# Mutating a nanobody against a bacterial ADP-ribosylglycohydrolase

Target, a bacterial ADP-ribosylglycohydrolase: MSHVCPICAVVLEPMPRYPRYVCENCATRAVTAEGRPLVFGNEGLSGGFIAQYADTGEPYDSHACWIDGIPCHADEHRFGGIVIEVLA

Starting nanobody, numbered sequentially along the chain: EVQLVESGGGLVQPGGSLRLSCAASGGTDSFFIMGWFRQAPGKEREFVAAINTYNGKTAYADSVKGRFTISADNSKNTAYLQMNSLKPEDTAVYYCAKIDLDDDYDWGQGTLVTVSS

Folding the sequences together gives this model.
């Protein structure tokens, strides 16, 4: 079956490991509970998860984020990059 | 248990309009996607439109953009598909779907739309 972005309903390729993943456009809108924008990335070539406040570059020591008020979890994709999933 | 009932299908001339309805009952999810899919004879079921019932955001297949509009009335647990400027290639059985967070689909029985001169 097709996967639809749980935020904006666009059709995406299914990823069985990440059944609730959001599309790239929605991922760029991730914020803290207080509404501060976030950016996510891999720490280095071997992987790793890093999150920062987009406005200041300060570390954000959490995987929690919100998109359109919907709680989500950001993490390292198994094969590199970042994946954000809506919390069940 | 979720039950979906489609209505509004029929025979229409090219250029005409139809409005499909999908009434949902049962289930306990407070957050879900309602979608419309269609299947023409000999073809695979294809995506038409979807709406996130929580935030109202919509998505459409390229073949229907500008002609079809999906909407929802959460007080009635009903999704609608307004189909304008219909073409013969829109002929299909249209299925409503309720899509939960784990990509579990509940399907309606389908409603036939025939666009023919």
């Amino acid at each position: 079956m097709s996967h639809v972005c749980p935020i904006c309903a666009v059709v995406l390729e299914p990823m069985p490991r990440y059944p609730r993943y959001v599309c790239e456009n929605c991922a760029t809108r991730a914020v803290t509970a207080e509404g501060r924008p976030l950016v996510f990335g891999n720490e280095g070539l071997s992987g790793g998860f890093i999150a920062q406040y987009a406005d200041t570059g300060e570390p954000y020591d959490s995987h929690a984020c919100w998109i359109d008020g919907i709680p989500c979890h950001a993490d390292e994709h198994r094969f590199g990059g970042i994946v954000i999933e809506v919390l069940a | 248990e979720v039950q979906l009932v489609e209505s509004g299908g029929g025979l229409v001339q090219p250029g005409g309009s139809l409005r499909l309805s999908c009434a949902a009952s049962g289930g306990t999810d407070s957050f879900f996607i309602m979608g419309w899919f269609r299947q023409a004879p000999g073809k695979e079921r294809e995506f038409v439109a979807a709406i996130n019932t929580y935030n109202g955001k919509t998505a459409y297949a390229d073949s229907v953009k500008g002609r079809f509009t999906i909407s929802a009335d959460n007080s009635k647990n009903t999704a609608y598909l307004q189909m304008n400027s219909l073409k013969p290639e829109d002929t299909a059985v249209y299925y409503c779907a309720k899509i939960d967070l784990d990509d579990d689909y509940d399907w309606g029985q389908g409603t036939l739309v025939t666009v023919s001169s």

All structures and binding effects described here are inferred by computation, not observed in experiments.

Mutant 1. Asn55→Asp in CDR2 sharply reduces predicted binding. The binder's Asn55 hydrogen-bonds to the target's Asp68 and Ile7 backbone, whereas the mutant cannot be placed reliably. Aspartate has no amide hydrogen to donate and brings a negative charge next to Asp68, and either could explain the loss.

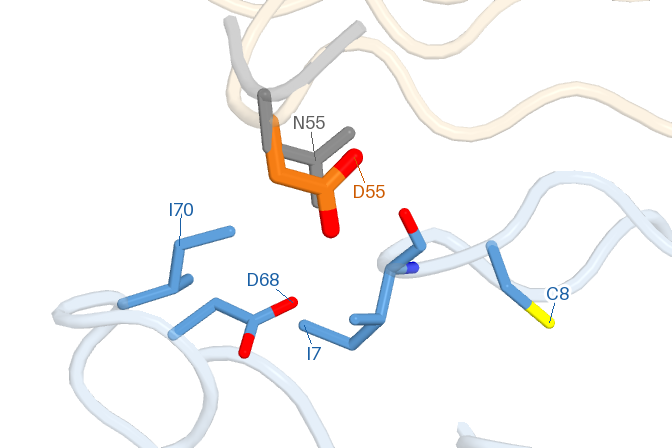
Asn55→Asp overlaid on the parent pose near Ile7 and Asp68, with the old side chain gray, the new one orange and target residues blue. Each close-up shows one of several predicted models, with close polar atoms joined by dashes; the description keeps to bonds found in a majority of the models.

Mutant 2. With Tyr105→Ile in CDR3, computed binding goes far down. The tyrosine lies against the target's Met1 and hydrogen-bonds to the Ser2 backbone, while isoleucine yields no dependable model. It keeps the hydrophobicity but probably lacks the reach and polar tip needed here.

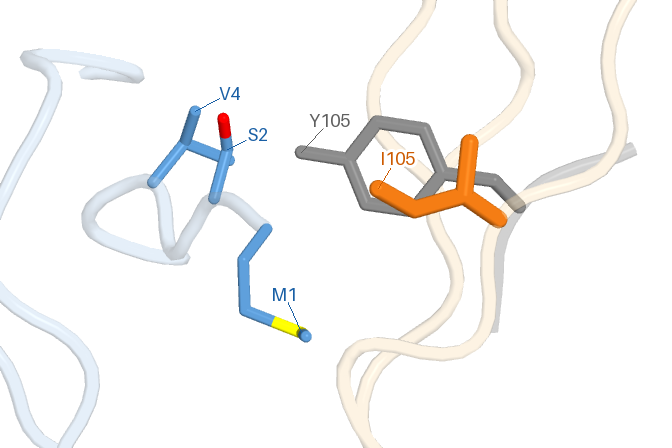
Tyr105→Ile beside the target's Met1, Ser2 and Val4.

Mutant 3. Ile99→Val in CDR3 is inferior by the score. Ile99 touches Val4 in a target strand, and the mutant's pose is uncertain. Removing a single carbon may be enough to loosen this hydrophobic contact.

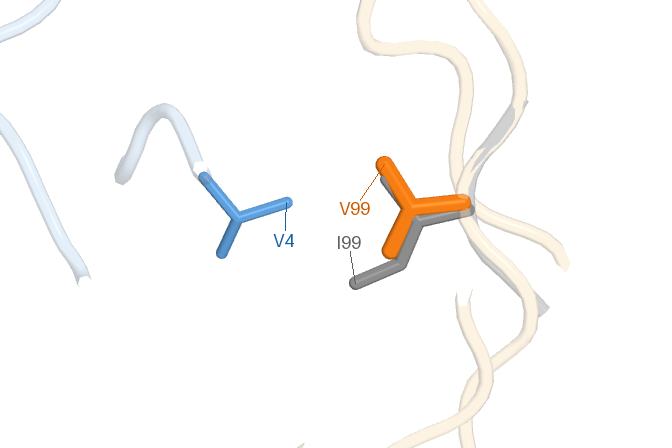
Ile99→Val next to the target's Val4.

Mutant 4. Ile33→Gly in CDR1 is predicted to destabilize the complex greatly. Isoleucine meets the target's Val4, Pro6 and Ala9, and no convincing arrangement emerges without it. Glycine presumably leaves this nonpolar patch uncovered and makes the loop more flexible.

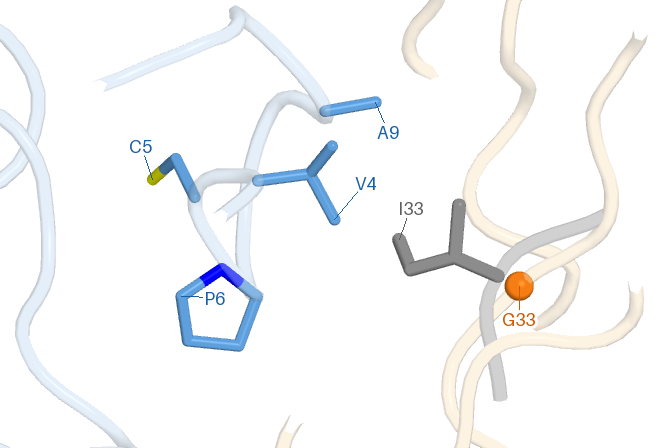
Ile33→Gly overlaid on the parent pose near the target's Val4, Pro6 and Ala9.

Mutant 5. Predicted binding is strongly reduced by Ala59→Phe in CDR2. The alanine sits against the target's Ala9 and Val10, but the mutant has no trustworthy pose. Where a methyl group already reaches the target, a ring probably has no room.

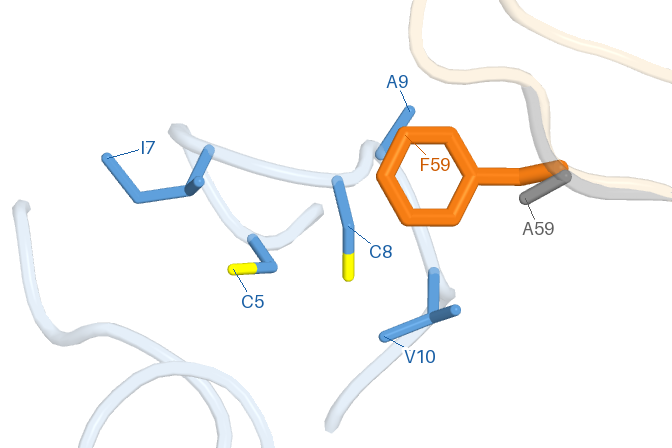
Ala59→Phe overlaid on the parent pose near the target's Cys8, Ala9 and Val10.

Mutant 6. Ile99→Leu sends computed binding steeply down. The model is too uncertain to show whether contact with the target's Val4 survives. Leucine is the same size as isoleucine but branches farther from the backbone, which suggests that shape matters here.

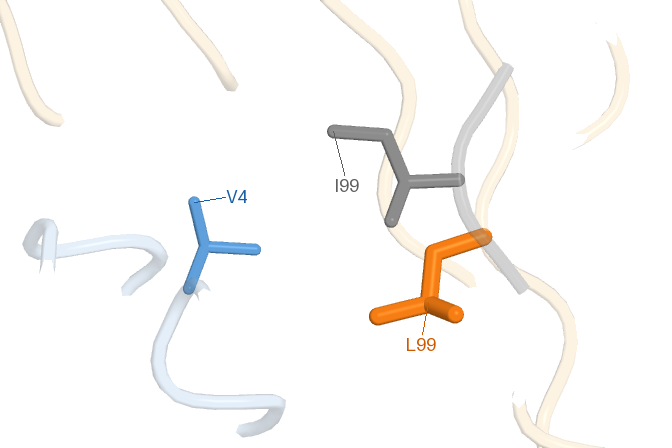
Ile99→Leu next to the target's Val4.

Mutant 7. Ile99→Phe reduces predicted binding, again without a reliable pose. Smaller, equal-sized and larger hydrophobic side chains all fall short of isoleucine, so its particular fit against the target's Val4 seems to count. The starting design remains the parent sequence.

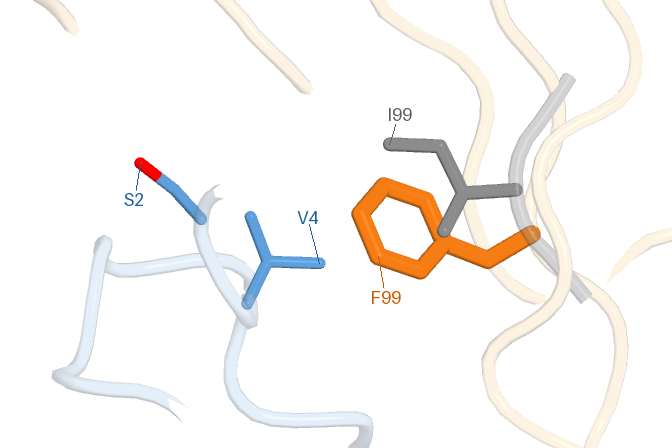
Ile99→Phe near the target's Ser2 and Val4.

Mutant 8. Phe31→Tyr in CDR1 greatly improves predicted binding. Phenylalanine rests on the target's Pro6 and Ile70, yet tyrosine holds no consistent target contact in this model. The added hydroxyl may suit a partly exposed position, but the contacts do not explain the gain. This mutant becomes the parent sequence.

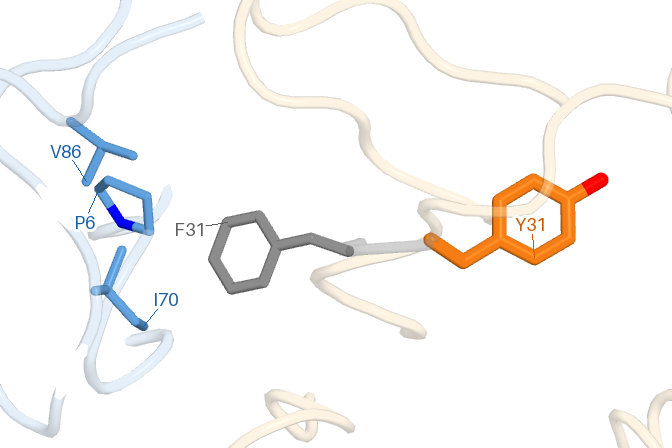
Phe31→Tyr near the target's Pro6, Ile70 and Val86.

Mutant 9. Thr58→Arg in CDR2 leaves predicted binding essentially unchanged. Both residues only graze the target's Cys8, so the added length and charge apparently find little use. The parent sequence keeps threonine.

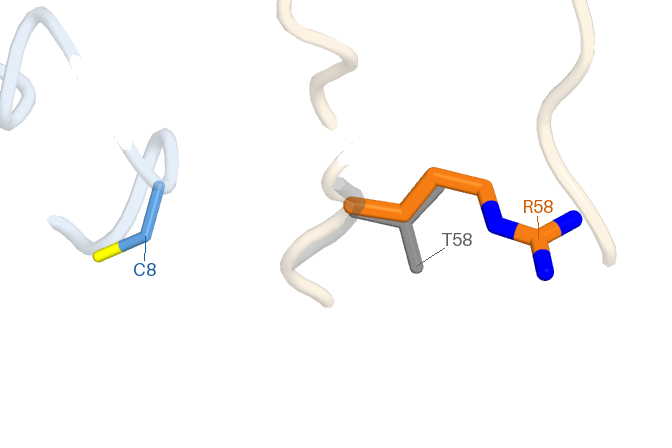
Thr58→Arg beside the target's Cys8.

Mutant 10. Asp103→Asn in CDR3 is predicted to stabilize the complex. Asparagine retains the packing and hydrogen bond with the target's His3 and adds hydrogen bonds to the backbone of Val4 and Pro19. An amide can donate as well as accept, which likely suits these backbone groups. Nearby, the binder's Asp102 takes over from Leu101 in lying against the target's Arg20. Asn103 joins Tyr31 in the parent sequence.

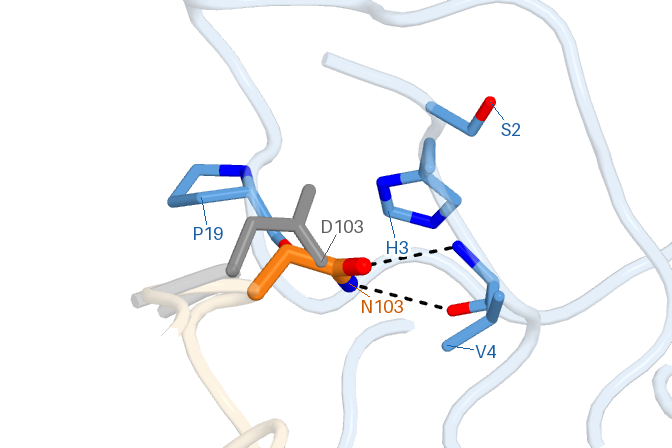
Asp103→Asn among the target's His3, Val4 and Pro19.

Mutant 11. Computed binding goes down with Tyr105→Ser. Tyrosine's contacts with the target's Met1 and Ser2 disappear, and serine forms no lasting replacement. Taken with the isoleucine result, this suggests that neither a hydroxyl nor hydrophobic bulk alone can stand in for tyrosine.

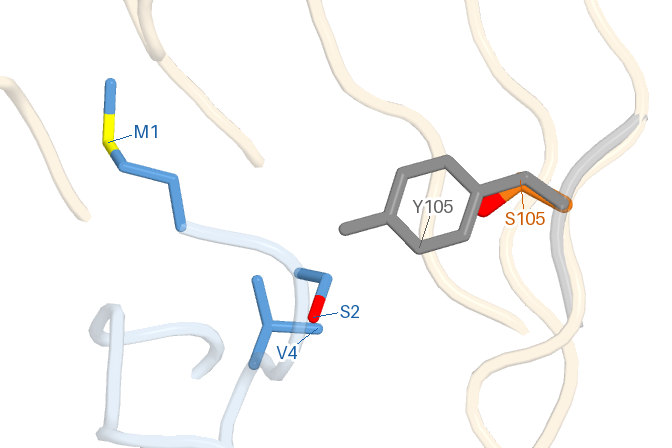
Tyr105→Ser near the target's Met1, Ser2 and Val4.

Mutant 12. Asp102→Ile in CDR3 is far inferior by the score. Isoleucine still touches the target's Arg20 but cannot form aspartate's salt bridge, and the binder's Asn103 loses its hydrogen bond to the target's Pro19 backbone. The charge pair may both attract the target and hold the loop in place.

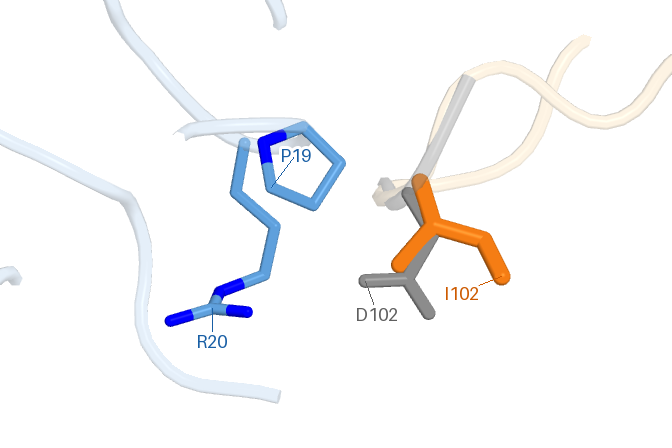
Asp102→Ile beside the target's Pro19 and Arg20.

Mutant 13. Asn55→Tyr markedly reduces predicted binding. Asparagine's hydrogen bonds to the target's Asp68 and Ile7 backbone give way to a bond with the Asp68 backbone and contact with Ile70. The binder's Tyr54 loses Ile70, while its Tyr31 gains a hydrogen bond to the target's Pro6 backbone. With aspartate also disfavored, position 55 appears to need a compact, neutral donor.

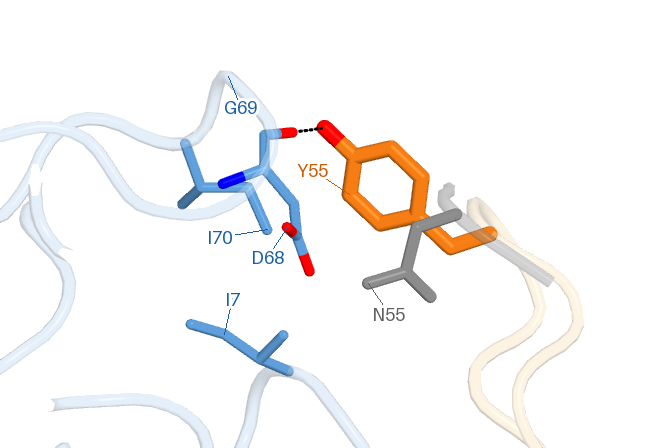
Asn55→Tyr near the target's Ile7, Asp68 and Ile70.

Mutant 14. Ile33→Gly, now in the parent sequence carrying Tyr31 and Asn103, drives computed binding far down. Glycine keeps none of isoleucine's contacts, and the binder's Phe32 instead meets the target's Val4, Cys5 and Pro6. The binder's Tyr54, Asn55 and Leu101 lose their links to the target's Ile70, Asp68 and Val86, respectively. Ile33 therefore seems to help seat all three loops.

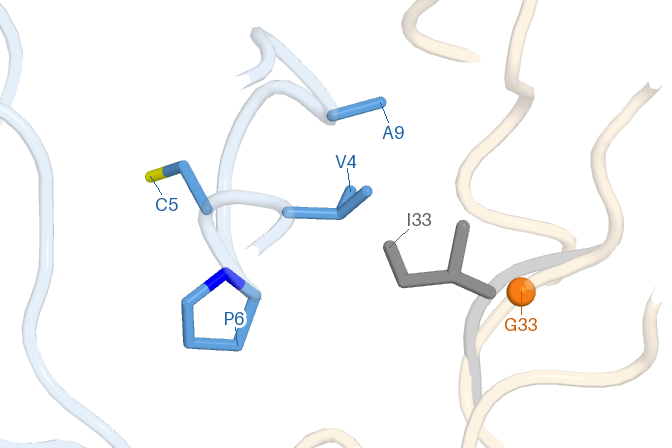
Ile33→Gly near the target's Val4, Cys5, Pro6 and Ala9.

Mutant 15. After Tyr54→Val in CDR2, predicted binding is about the same. Valine gives up tyrosine's contact with the target's Ile70, and the binder's Asn55 loses its hydrogen bond to Asp68. The binder's Tyr31 gains one to the target's Pro6 backbone, which may compensate. The parent sequence retains Tyr54.

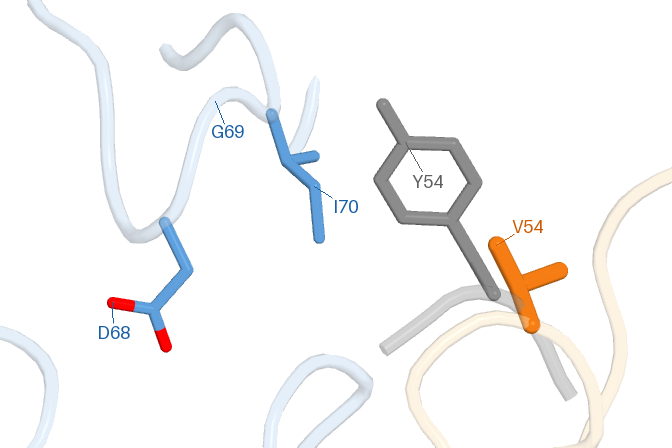
Tyr54→Val near the target's Asp68, Gly69 and Ile70.

Mutant 16. Leu101→Met in CDR3 is superior by the score. Leucine touches the target's Val86, whereas methionine reaches both Val86 and Pro6, probably because its chain is longer and more flexible. The binder's Tyr31 also gains contact with the target's Pro71, although Ile33 loses touch with Val4. Met101 is carried into the parent sequence.

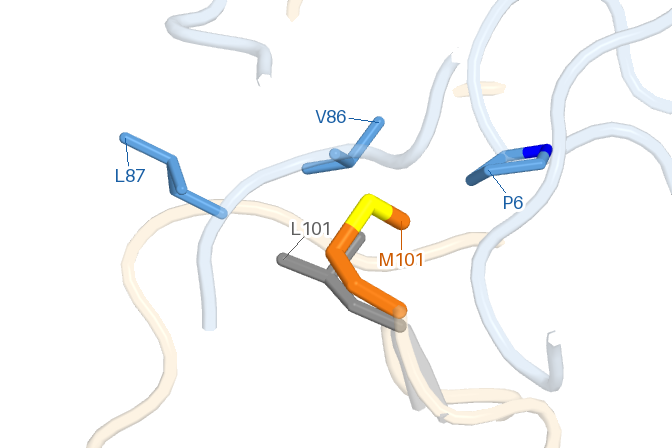
Leu101→Met near the target's Pro6, Val86 and Leu87.

Mutant 17. Ala50→Pro in CDR2 is predicted to destabilize the complex substantially. Proline presses on the target's Ala9, which alanine only brushes. The binder's Ile33 regains the target's Val4, but Ala59 loses Val10. These shifts hardly explain so large a drop, and proline may instead strain the binder's backbone. The parent sequence keeps alanine.

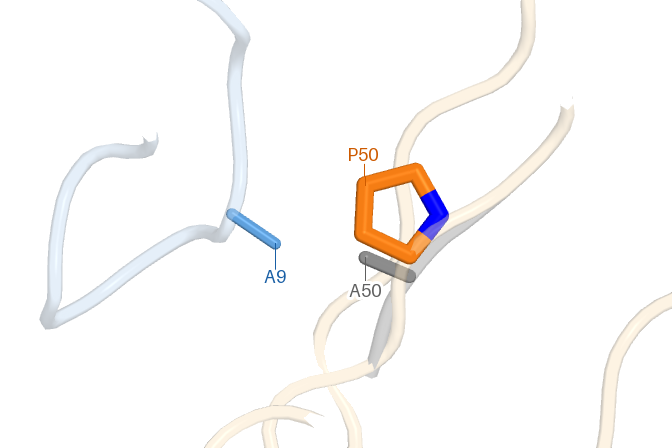
Ala50→Pro beside the target's Ala9.

The best design overall is mutant 16, which carries Phe31→Tyr + Asp103→Asn + Leu101→Met. Its predicted binding is much improved over the start, and its interface is modelled with confidence.

Final nanobody: EVQLVESGGGLVQPGGSLRLSCAASGGTDSYFIMGWFRQAPGKEREFVAAINTYNGKTAYADSVKGRFTISADNSKNTAYLQMNSLKPEDTAVYYCAKIDMDNDYDWGQGTLVTVSS

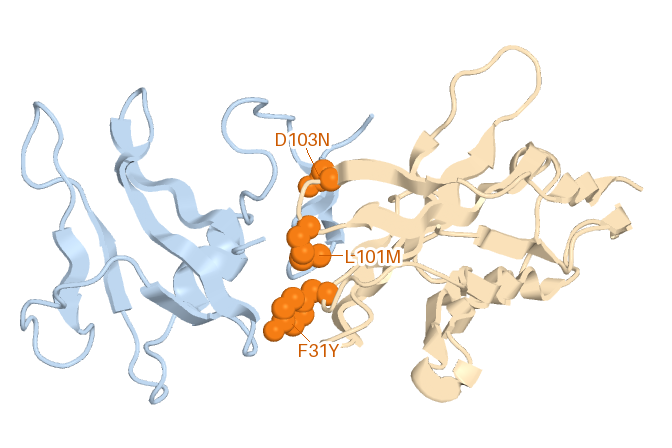
The final complex, with the target pale blue, the binder pale orange and the side chains that differ from the start as orange spheres.

For this target, the predictions favor closely fitted nonpolar side chains along its N-terminal segment. The binder's Ile33 covers Pro6 and Ala9, Ile99 meets Val4, a small Ala59 fits against Ala9 and Val10, and flexible Met101 spans Pro6 and Val86. Tyrosine is preferred at binder position 105, by the target's Met1 and Ser2, and at 31, where it touches Ile70 and Pro71 in the final model.

The favored polar contacts use compact amides and a matched charge. The binder's Asn55 bonds to the target's Ile7 backbone and Asp68, Asn103 to His3 and nearby backbone, and Asp102 pairs with Arg20. The binder's Phe47, Asn52, Lys57 and Trp107 also contact the target but are untested, while positions 54 and 58 each tolerate the substitution tried.

The predictions argue against aspartate or a bulky ring at binder position 55, glycine at 33, proline at 50, a large side chain at 59, reshaping Ile99, shortening Tyr105, and trading the charge at 102 for a hydrophobic group.